User: The target is a YciI-like protein from Salegentibacter: MNYFILKYSLIPTYMEERGKYRDEHLKLAKDYAERGLLVIGGALADPADEAILVFKTESEKEVAEFARKDPYVQNGLIAKTEIRKWNVVIGNCFEG

The starting binder is a nanobody: EVQLVESGGGLVQAGGSLRLSCVASGIIIGDNLMAWYRQPPGNERDWVATILRDEIDYADSVKGRFTVSRDNAKNTLYLQMNSLEPEDTATYYCWDFWNNIWGQGTLVTVSS

In silico complex, binder last:
């Protein structure tokens, strides 16, 4: 199992536009979280211009699949998507 | 500014082959998360394949018949389509997830 960061750069109007897709987005995220694949996720605050989602998966494939299925990505709320492997060294929740 | 331009579509008989190209300009596509999608006439857009760095994933309906490749020297994503079936008839699009850019599409028609 490996850790990955999925980073979304959000469009400037994200907060105004997300309402149409939010339920479906949260259902996808909840499914991945219940399966132990999505560890933690959320948007930055003040401003809400990026979201960071941390995955624990066997490969980048599962993270890419999440992004492909994400209604936020499919409907143009995400200006840029990045996936990077994360070499996790320290923390109190990530191996627990 | 990113543009993606698909080409290589056309009319082909069942069992034939086509190679689609998606040429990028304005950026280097390198390791980007990219995908091929297709929209059959009168239907919703379907996922075909995704490439991220060296990892490629295919929809079950095309696995073993279609191959994605990337040529960074030409800044181009390819879709090699073999053993084409009438069900493969669609407009094919490439998508760069990292920059959220779609191409305009190229039509593939497979006759029986």
């Amino acid at each position: 199992m490996n850790y990955f960061i999925l980073k979304y750069s959000l469009i400037p109007t994200y907060m105004e536009e997300r309402g149409k897709y939010r339920d479906e987005h949260l259902k996808l995220a909840k499914d991945y979280a219940e399966r132990g694949l999505l560890v933690i996720g959320g948007a930055l605050a003040d401003p809400a211009d990026e979201a960071i989602l941390v995955f624990k998966t066997e490969s980048e494939k599962e993270v890419a699949e999440f992004a492909r299925k994400d209604p936020y990505v499919q409907n143009g709320l995400i200006a840029k998507t990045e996936i990077r492997k994360w070499n996790v060294v320290i923390g109190n929740c990530f191996e627990g | 500014e990113v543009q993606l331009v698909e080409s290589g579509g056309g009319l082909v008989q069942a069992g034939g082959s086509l190679r689609l190209s998606c040429v990028a300009s304005g950026i280097i596509i390198g390791d980007n998360l990219m995908a091929w999608y297709r929209q059959p006439p009168g239907n919703e857009r379907d996922w075909v394949a995704t490439i991220l760095r060296d990892e490629i994933d295919y929809a079950d309906s095309v696995k073993g018949r279609f191959t994605v490749s990337r040529d960074n020297a030409k800044n181009t994503l390819y879709l090699q389509m073999n053993s084409l079936e009438p069900e493969d008839t669609a407009t094919y699009y490439c998508w760069d997830f990292w920059n959220n850019i779609w191409g305009q599409g190229t039509l593939v028609t497979v006759s029986s």

Where do they meet?

Advisor: On a target surface formed by helical residues E60 to V73, strand residues A79 to R84 and adjoining loops. Numbering each chain sequentially, the binder's CDR2 faces target E60, K61 and I83, while CDR3 reaches R68, V73 and the strand around T81. Binder L33 in CDR1 rests on target A64, and framework W47 on R68. All structures and binding changes here are computed, not measured.

User: Does the L52I variant gain or lose affinity relative to the start?

Advisor: It gains predicted affinity and becomes the current lead. Either side chain at this CDR2 position lies against target E60 and I83. Binder E55 adds a hydrogen bond to the target's E60 backbone, while binder D57 loses its salt bridge to K61. Isoleucine branches nearer the backbone, which may seat the loop better.

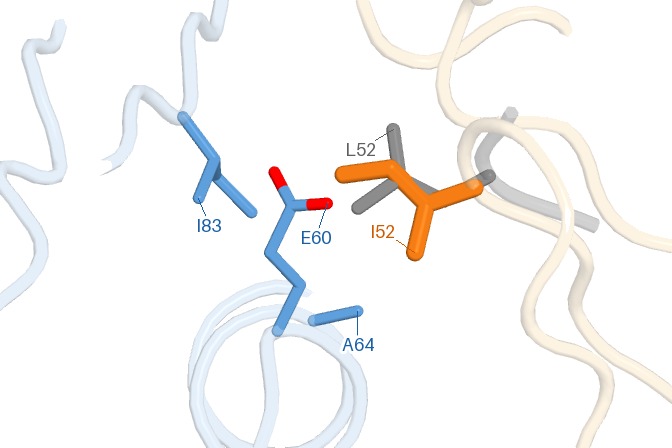
L52I, with the old side chain gray, the new one orange and target E60, A64 and I83 blue. These views use one predicted model apiece and draw its polar contacts as dashes; some don't hold up in repeat predictions, and the text doesn't count them.

User: Does T50G/F97Y/N100H make the association less stable?

Advisor: Yes, much less stable in the prediction. Glycine removes CDR2's faint contact with target A64 and R68. In CDR3, Y97 gains a backbone hydrogen bond with target T81 but leaves R68, and H100 keeps its predecessor's bond to I78. Binder W95 also loses target V73. No single mutation can be blamed.

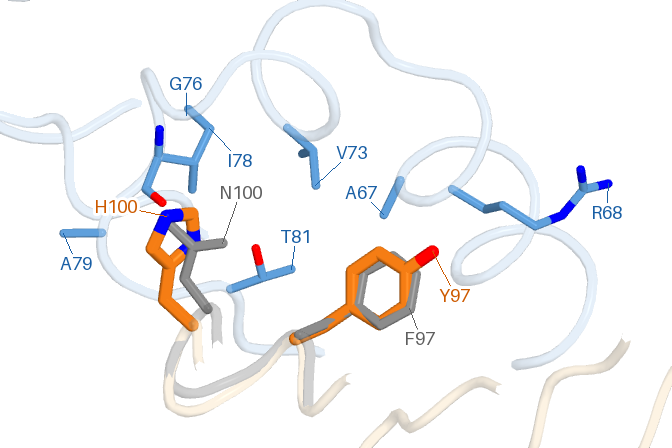
F97Y and N100H near target R68, V73, I78 and T81.

User: If we introduce N99D, should we expect improvement?

Advisor: No, expect a decline. This CDR3 asparagine only grazes target A79, and aspartate grazes A79 and K80 without forming a salt bridge. These contacts don't explain the loss.

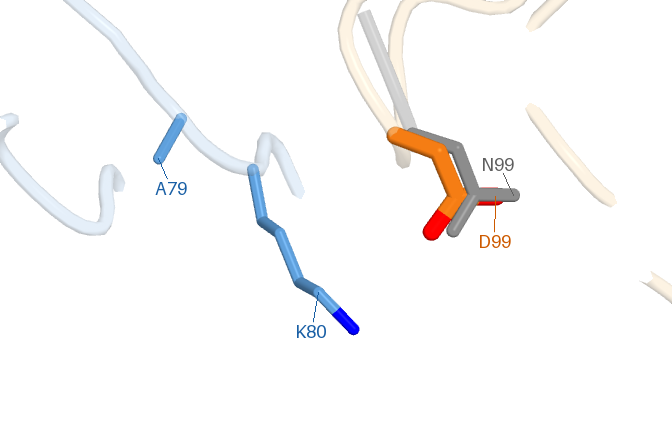
N99D beside target A79 and K80.

User: Claim: F97E binds better than the current lead. Agree or disagree?

Advisor: Disagree; it is predicted to bind worse. The binder's phenylalanine lies against target R68 and V73, whereas glutamate keeps only V73 and makes no salt bridge with the arginine. A ring may suit this partly nonpolar patch better than a carboxylate.

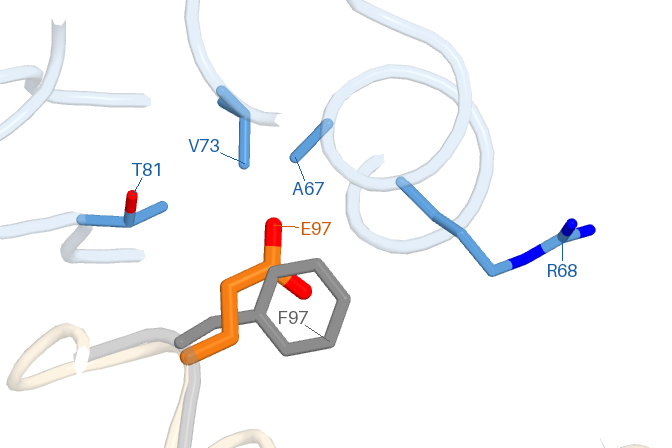
F97E among target A67, R68, V73 and T81.

User: Does T50V/R53K gain or lose affinity?

Advisor: It loses a great deal of predicted affinity, with no reliable placement on the target. Binder T50 has little contact, but R53 forms a salt bridge with target E60 and a hydrogen bond to the I83 backbone. Lysine keeps the charge yet may be unable to span both, though valine could also contribute.

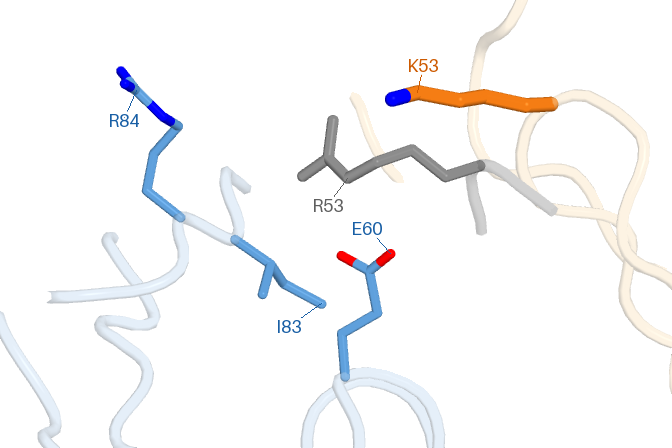
R53K near target E60, I83 and R84.

User: Is the complex less stable with F97H/W98T?

Advisor: No, it is predicted to be far more stable, and this becomes the current lead. H97 keeps target V73 and trades R68 for A67 and T81. Where W98 lies on target T81, T98 rests on K80 and pairs backbone to backbone with T81. Smaller side chains may let CDR3 settle against the strand, but the mutations share the credit.

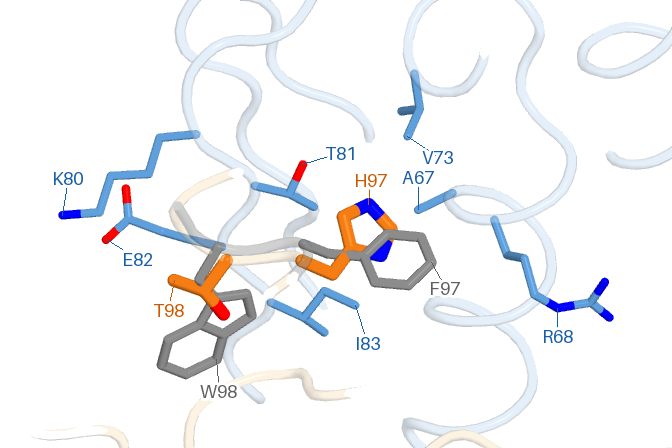
F97H and W98T with target A67, V73, K80 and T81.

User: Should we expect L33I/N99D to improve the binder?

Advisor: No, expect no meaningful change, so the lead stays. Binder residue 33 shifts from target A64 to I83, and D99 now forms a salt bridge with target K80. Even an attractive charge pair can bring no net benefit, perhaps because both partners are already well solvated.

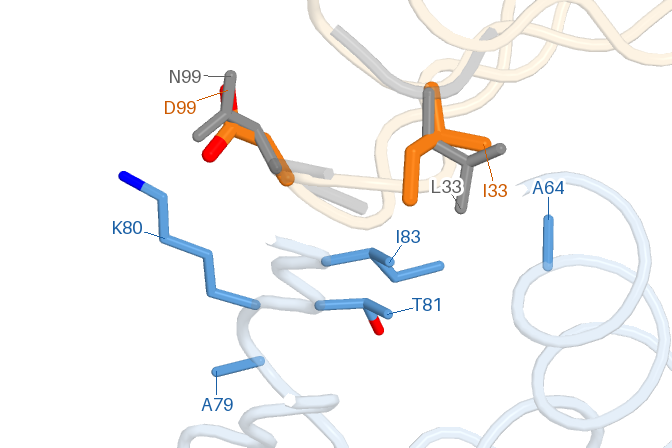
L33I and N99D near target A64, K80 and I83.

User: Claim: L33Y/I52L is the better binder. Agree?

Advisor: Disagree; the prediction is far worse. Y33 stays on target A64 and hydrogen-bonds to its backbone, but binder Y37 loses R68, and binder E55 loses its E60 backbone bond and its packing against K61. Tyrosine may crowd the helix, and L52 also undoes the earlier gain.

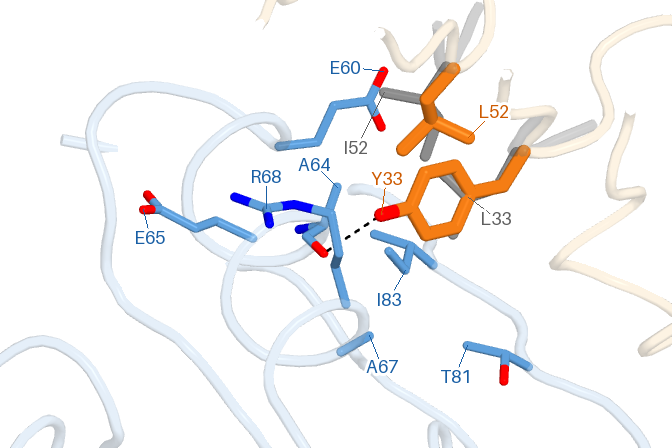
L33Y and I52L near target E60, A64, R68 and I83.

User: Does L33I alone gain or lose affinity?

Advisor: Neither, by prediction, and the lead is unchanged. Isoleucine again swaps target A64 for I83. Binder I52 picks up target K61 as E55 stops packing there, and binder H97 reaches R68. It looks like an even exchange.

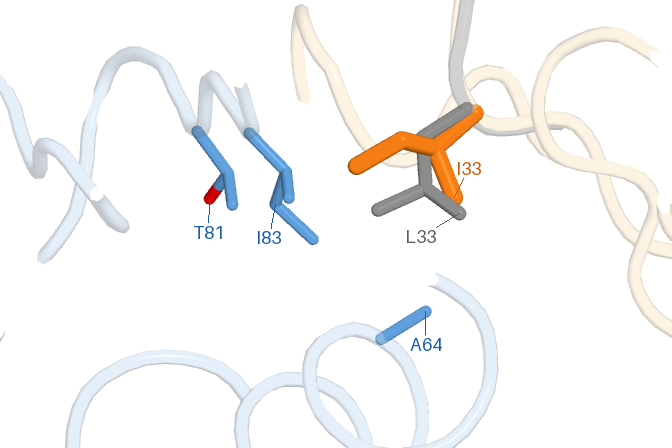
L33I with target A64, T81 and I83.

User: Does I52L/T98F destabilize the association?

Advisor: Yes, the modelled association is much less stable. F98 keeps the backbone pairing with target T81 but lies on T81 and E82 instead of K80. Binder D57 regains its K61 salt bridge, while Y37 loses target R68 and E55 loses its E60 backbone bond. That bond is missing in both variants that restore L52, which implicates leucine without clearing phenylalanine.

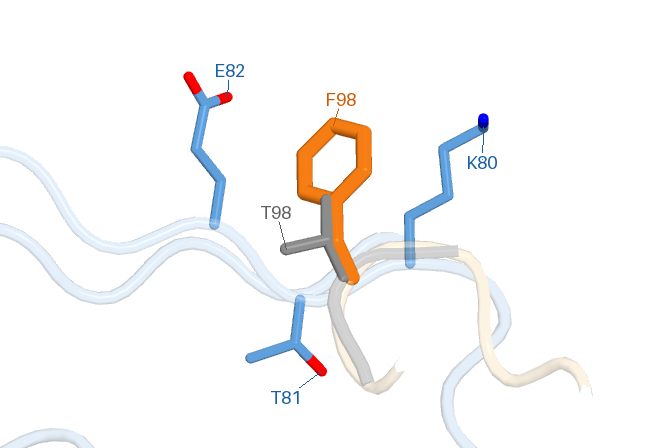
T98F beside target K80, T81 and E82.

User: Would R53W/I56E be expected to improve binding?

Advisor: No, expect a steep decline, with no dependable docking. Binder I56 only brushes target K61, whereas replacing R53 removes the positive partner for target E60. Tryptophan is therefore the likelier cause.

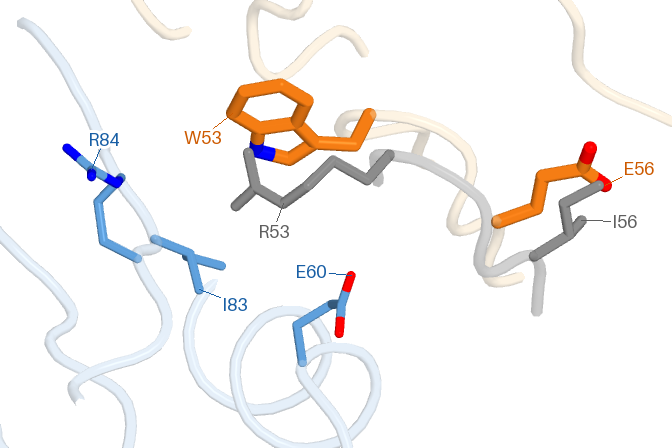
R53W and I56E, with target E60, I83 and R84.

User: Claim: I28T/L33I/I56E beats the current lead. Agree or disagree?

Advisor: Agree, it is predicted to bind better and becomes the current lead. I33 moves to target I83, binder T98 adds a hydrogen bond to the T81 backbone, and H97 trades target V73 for R68. Residue 28 in CDR1 has no lasting contact either way, and residue 56 still just skims target K61. Since L33I alone is neutral, the two polar replacements probably matter, though their contacts don't show how.

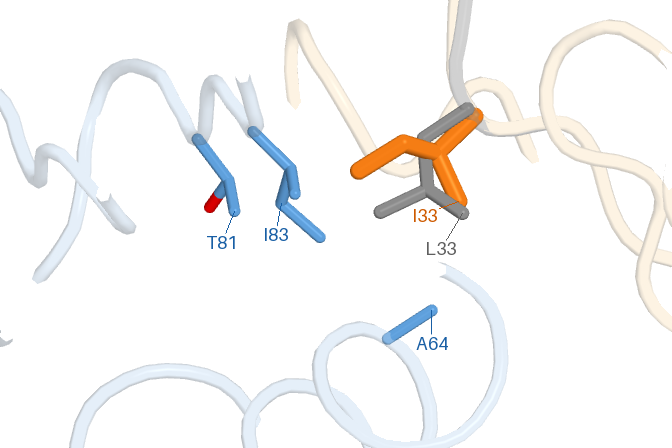
L33I near target A64, T81 and I83.

User: Does I33L/E55D/N100K gain or lose affinity?

Advisor: It loses heavily in predicted affinity, and no trustworthy pose emerges. Leucine is tolerated at 33 in earlier leads, and binder N100 has only marginal contact. Binder E55, however, hydrogen-bonds to the backbone of target E60 and K61, and the shorter aspartate may not reach. That remains an inference from a triple mutant.

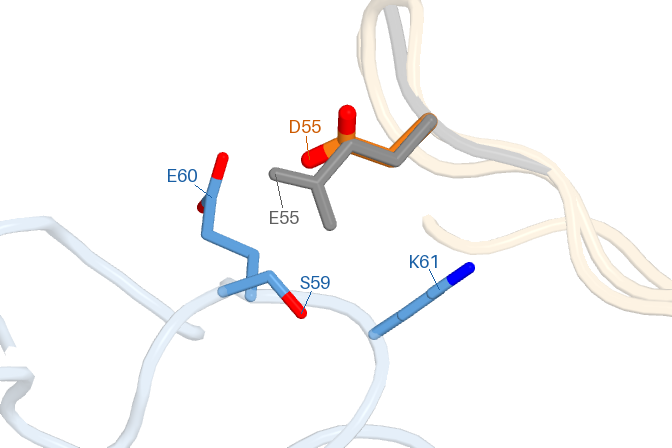
E55D laid onto the lead's pose, near target S59, E60 and K61.

User: Does T50P/D57Y/N100V make the association less stable?

Advisor: Yes, far less stable by prediction, with no convincing arrangement of the pair. Binder D57 lies against target K61, near the like-charged E65, and tyrosine adds bulk there. T50 and N100 contribute little contact, but proline at 50 could distort the strand entering CDR2. The causes can't be separated.

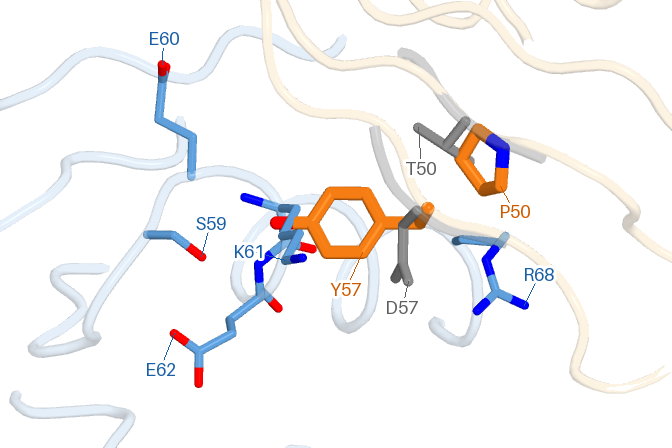
D57Y and T50P laid onto the lead's pose, near target K61 and R68.

User: If we introduce T50R/R53I, should the binder improve?

Advisor: No, expect a large decline, and the binder's position becomes uncertain. Isoleucine can make neither R53's salt bridge to target E60 nor its hydrogen bond to I83. The new arginine at 50 may also be repelled by target R68.

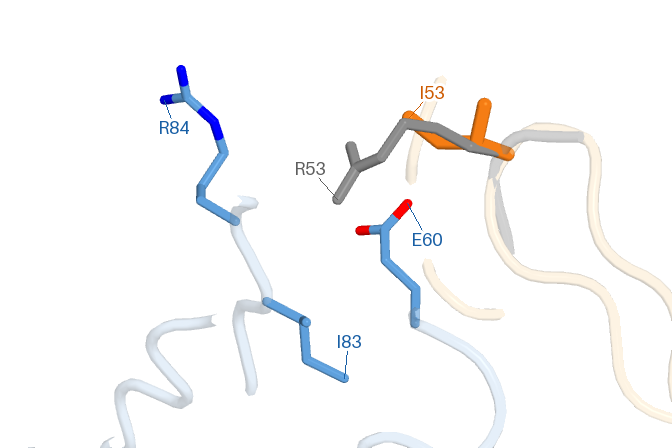
R53I laid onto the lead's pose, near target E60, I83 and R84.

User: Claim: R53E binds better than the current lead. Agree?

Advisor: Disagree; it is predicted to bind far worse. Glutamate holds no stable target contact, presumably because it repels E60. Binder E55 loses its bonds to the E60 and K61 backbone, and even T98 loses a bond to T81. This single mutation suggests that R53 anchors the wider interface.

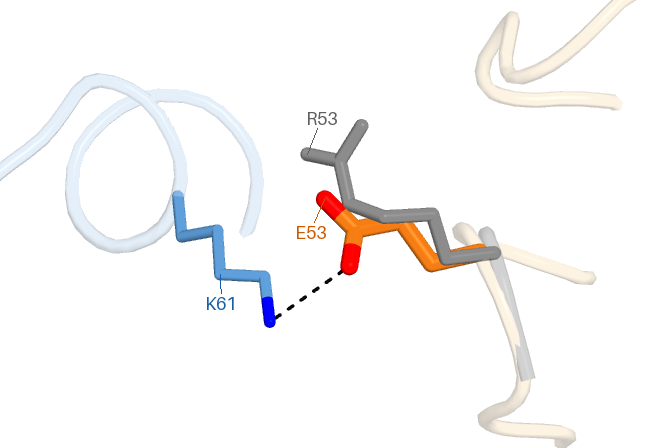
R53E near target K61, with the old binder laid onto the new pose.

User: Does T50P/E55D gain or lose affinity?

Advisor: Predicted affinity falls sharply, with no credible binding pose. Proline may strain the binder's backbone, and aspartate may fall short of the target's E60 and K61 backbone. Each appears in another poor variant, but neither appears alone.

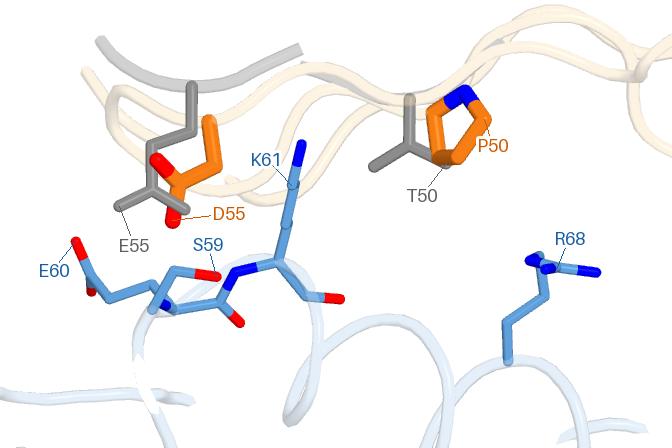
E55D and T50P laid onto the lead's pose, near target E60, K61 and R68.

User: Does I33D make the complex less stable?

Advisor: Yes, much less stable in the model, which finds no reliable pose. Binder I33 sits against target I83, and putting a charge against that nonpolar side chain probably costs hydration with nothing in return.

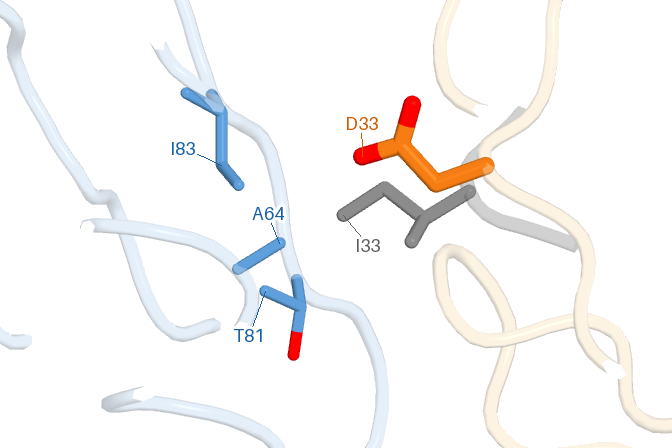
I33D near target A64, T81 and I83.

User: Which design is best overall, and what does this target want?

Advisor: The best carries I28T/L33I/L52I/I56E/F97H/W98T. It is predicted to bind far better than the start, with a confidently modelled interface.

Its sequence is: EVQLVESGGGLVQAGGSLRLSCVASGITIGDNIMAWYRQPPGNERDWVATIIRDEEDYADSVKGRFTVSRDNAKNTLYLQMNSLEPEDTATYYCWDHTNNIWGQGTLVTVSS

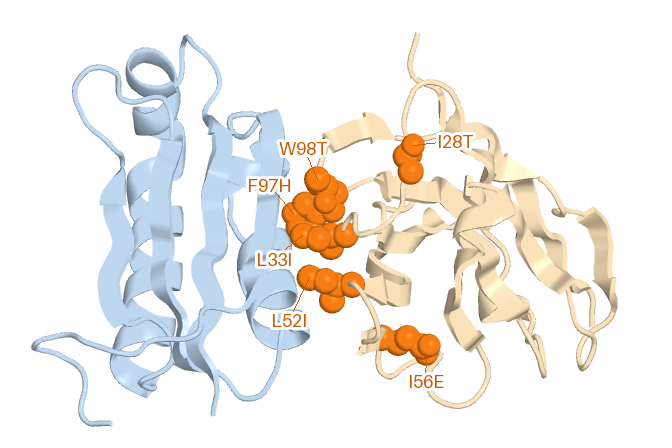
The final complex, target pale blue and binder pale orange, with side chains that differ from the start as orange spheres.

The predictions favor a CDR2 anchored by arginine at 53, bridging target E60 and the I83 backbone. They favor isoleucine over leucine at 52, and keeping glutamate at 55 to bond with the target's backbone at E60 and K61. Binder position 33 suits leucine or isoleucine.

In CDR3 they favor histidine at 97, against target A67, R68 and T81, together with threonine at 98, pairing with the strand at T81. Binder Y37 and W47 cover target R68 and W95 covers V73, though no variant tests them. Threonine at 28 and glutamate at 56 help only as part of a combination, as far as these variants show.

The clearest things to avoid are acidic residues at binder positions 33, 53 and 97. Aspartate at 99 brings no predicted benefit. Every variant replacing T50 or R53, shortening E55, or adding an aromatic at 33 or 98 also fares badly, although most of that evidence comes from combined mutations.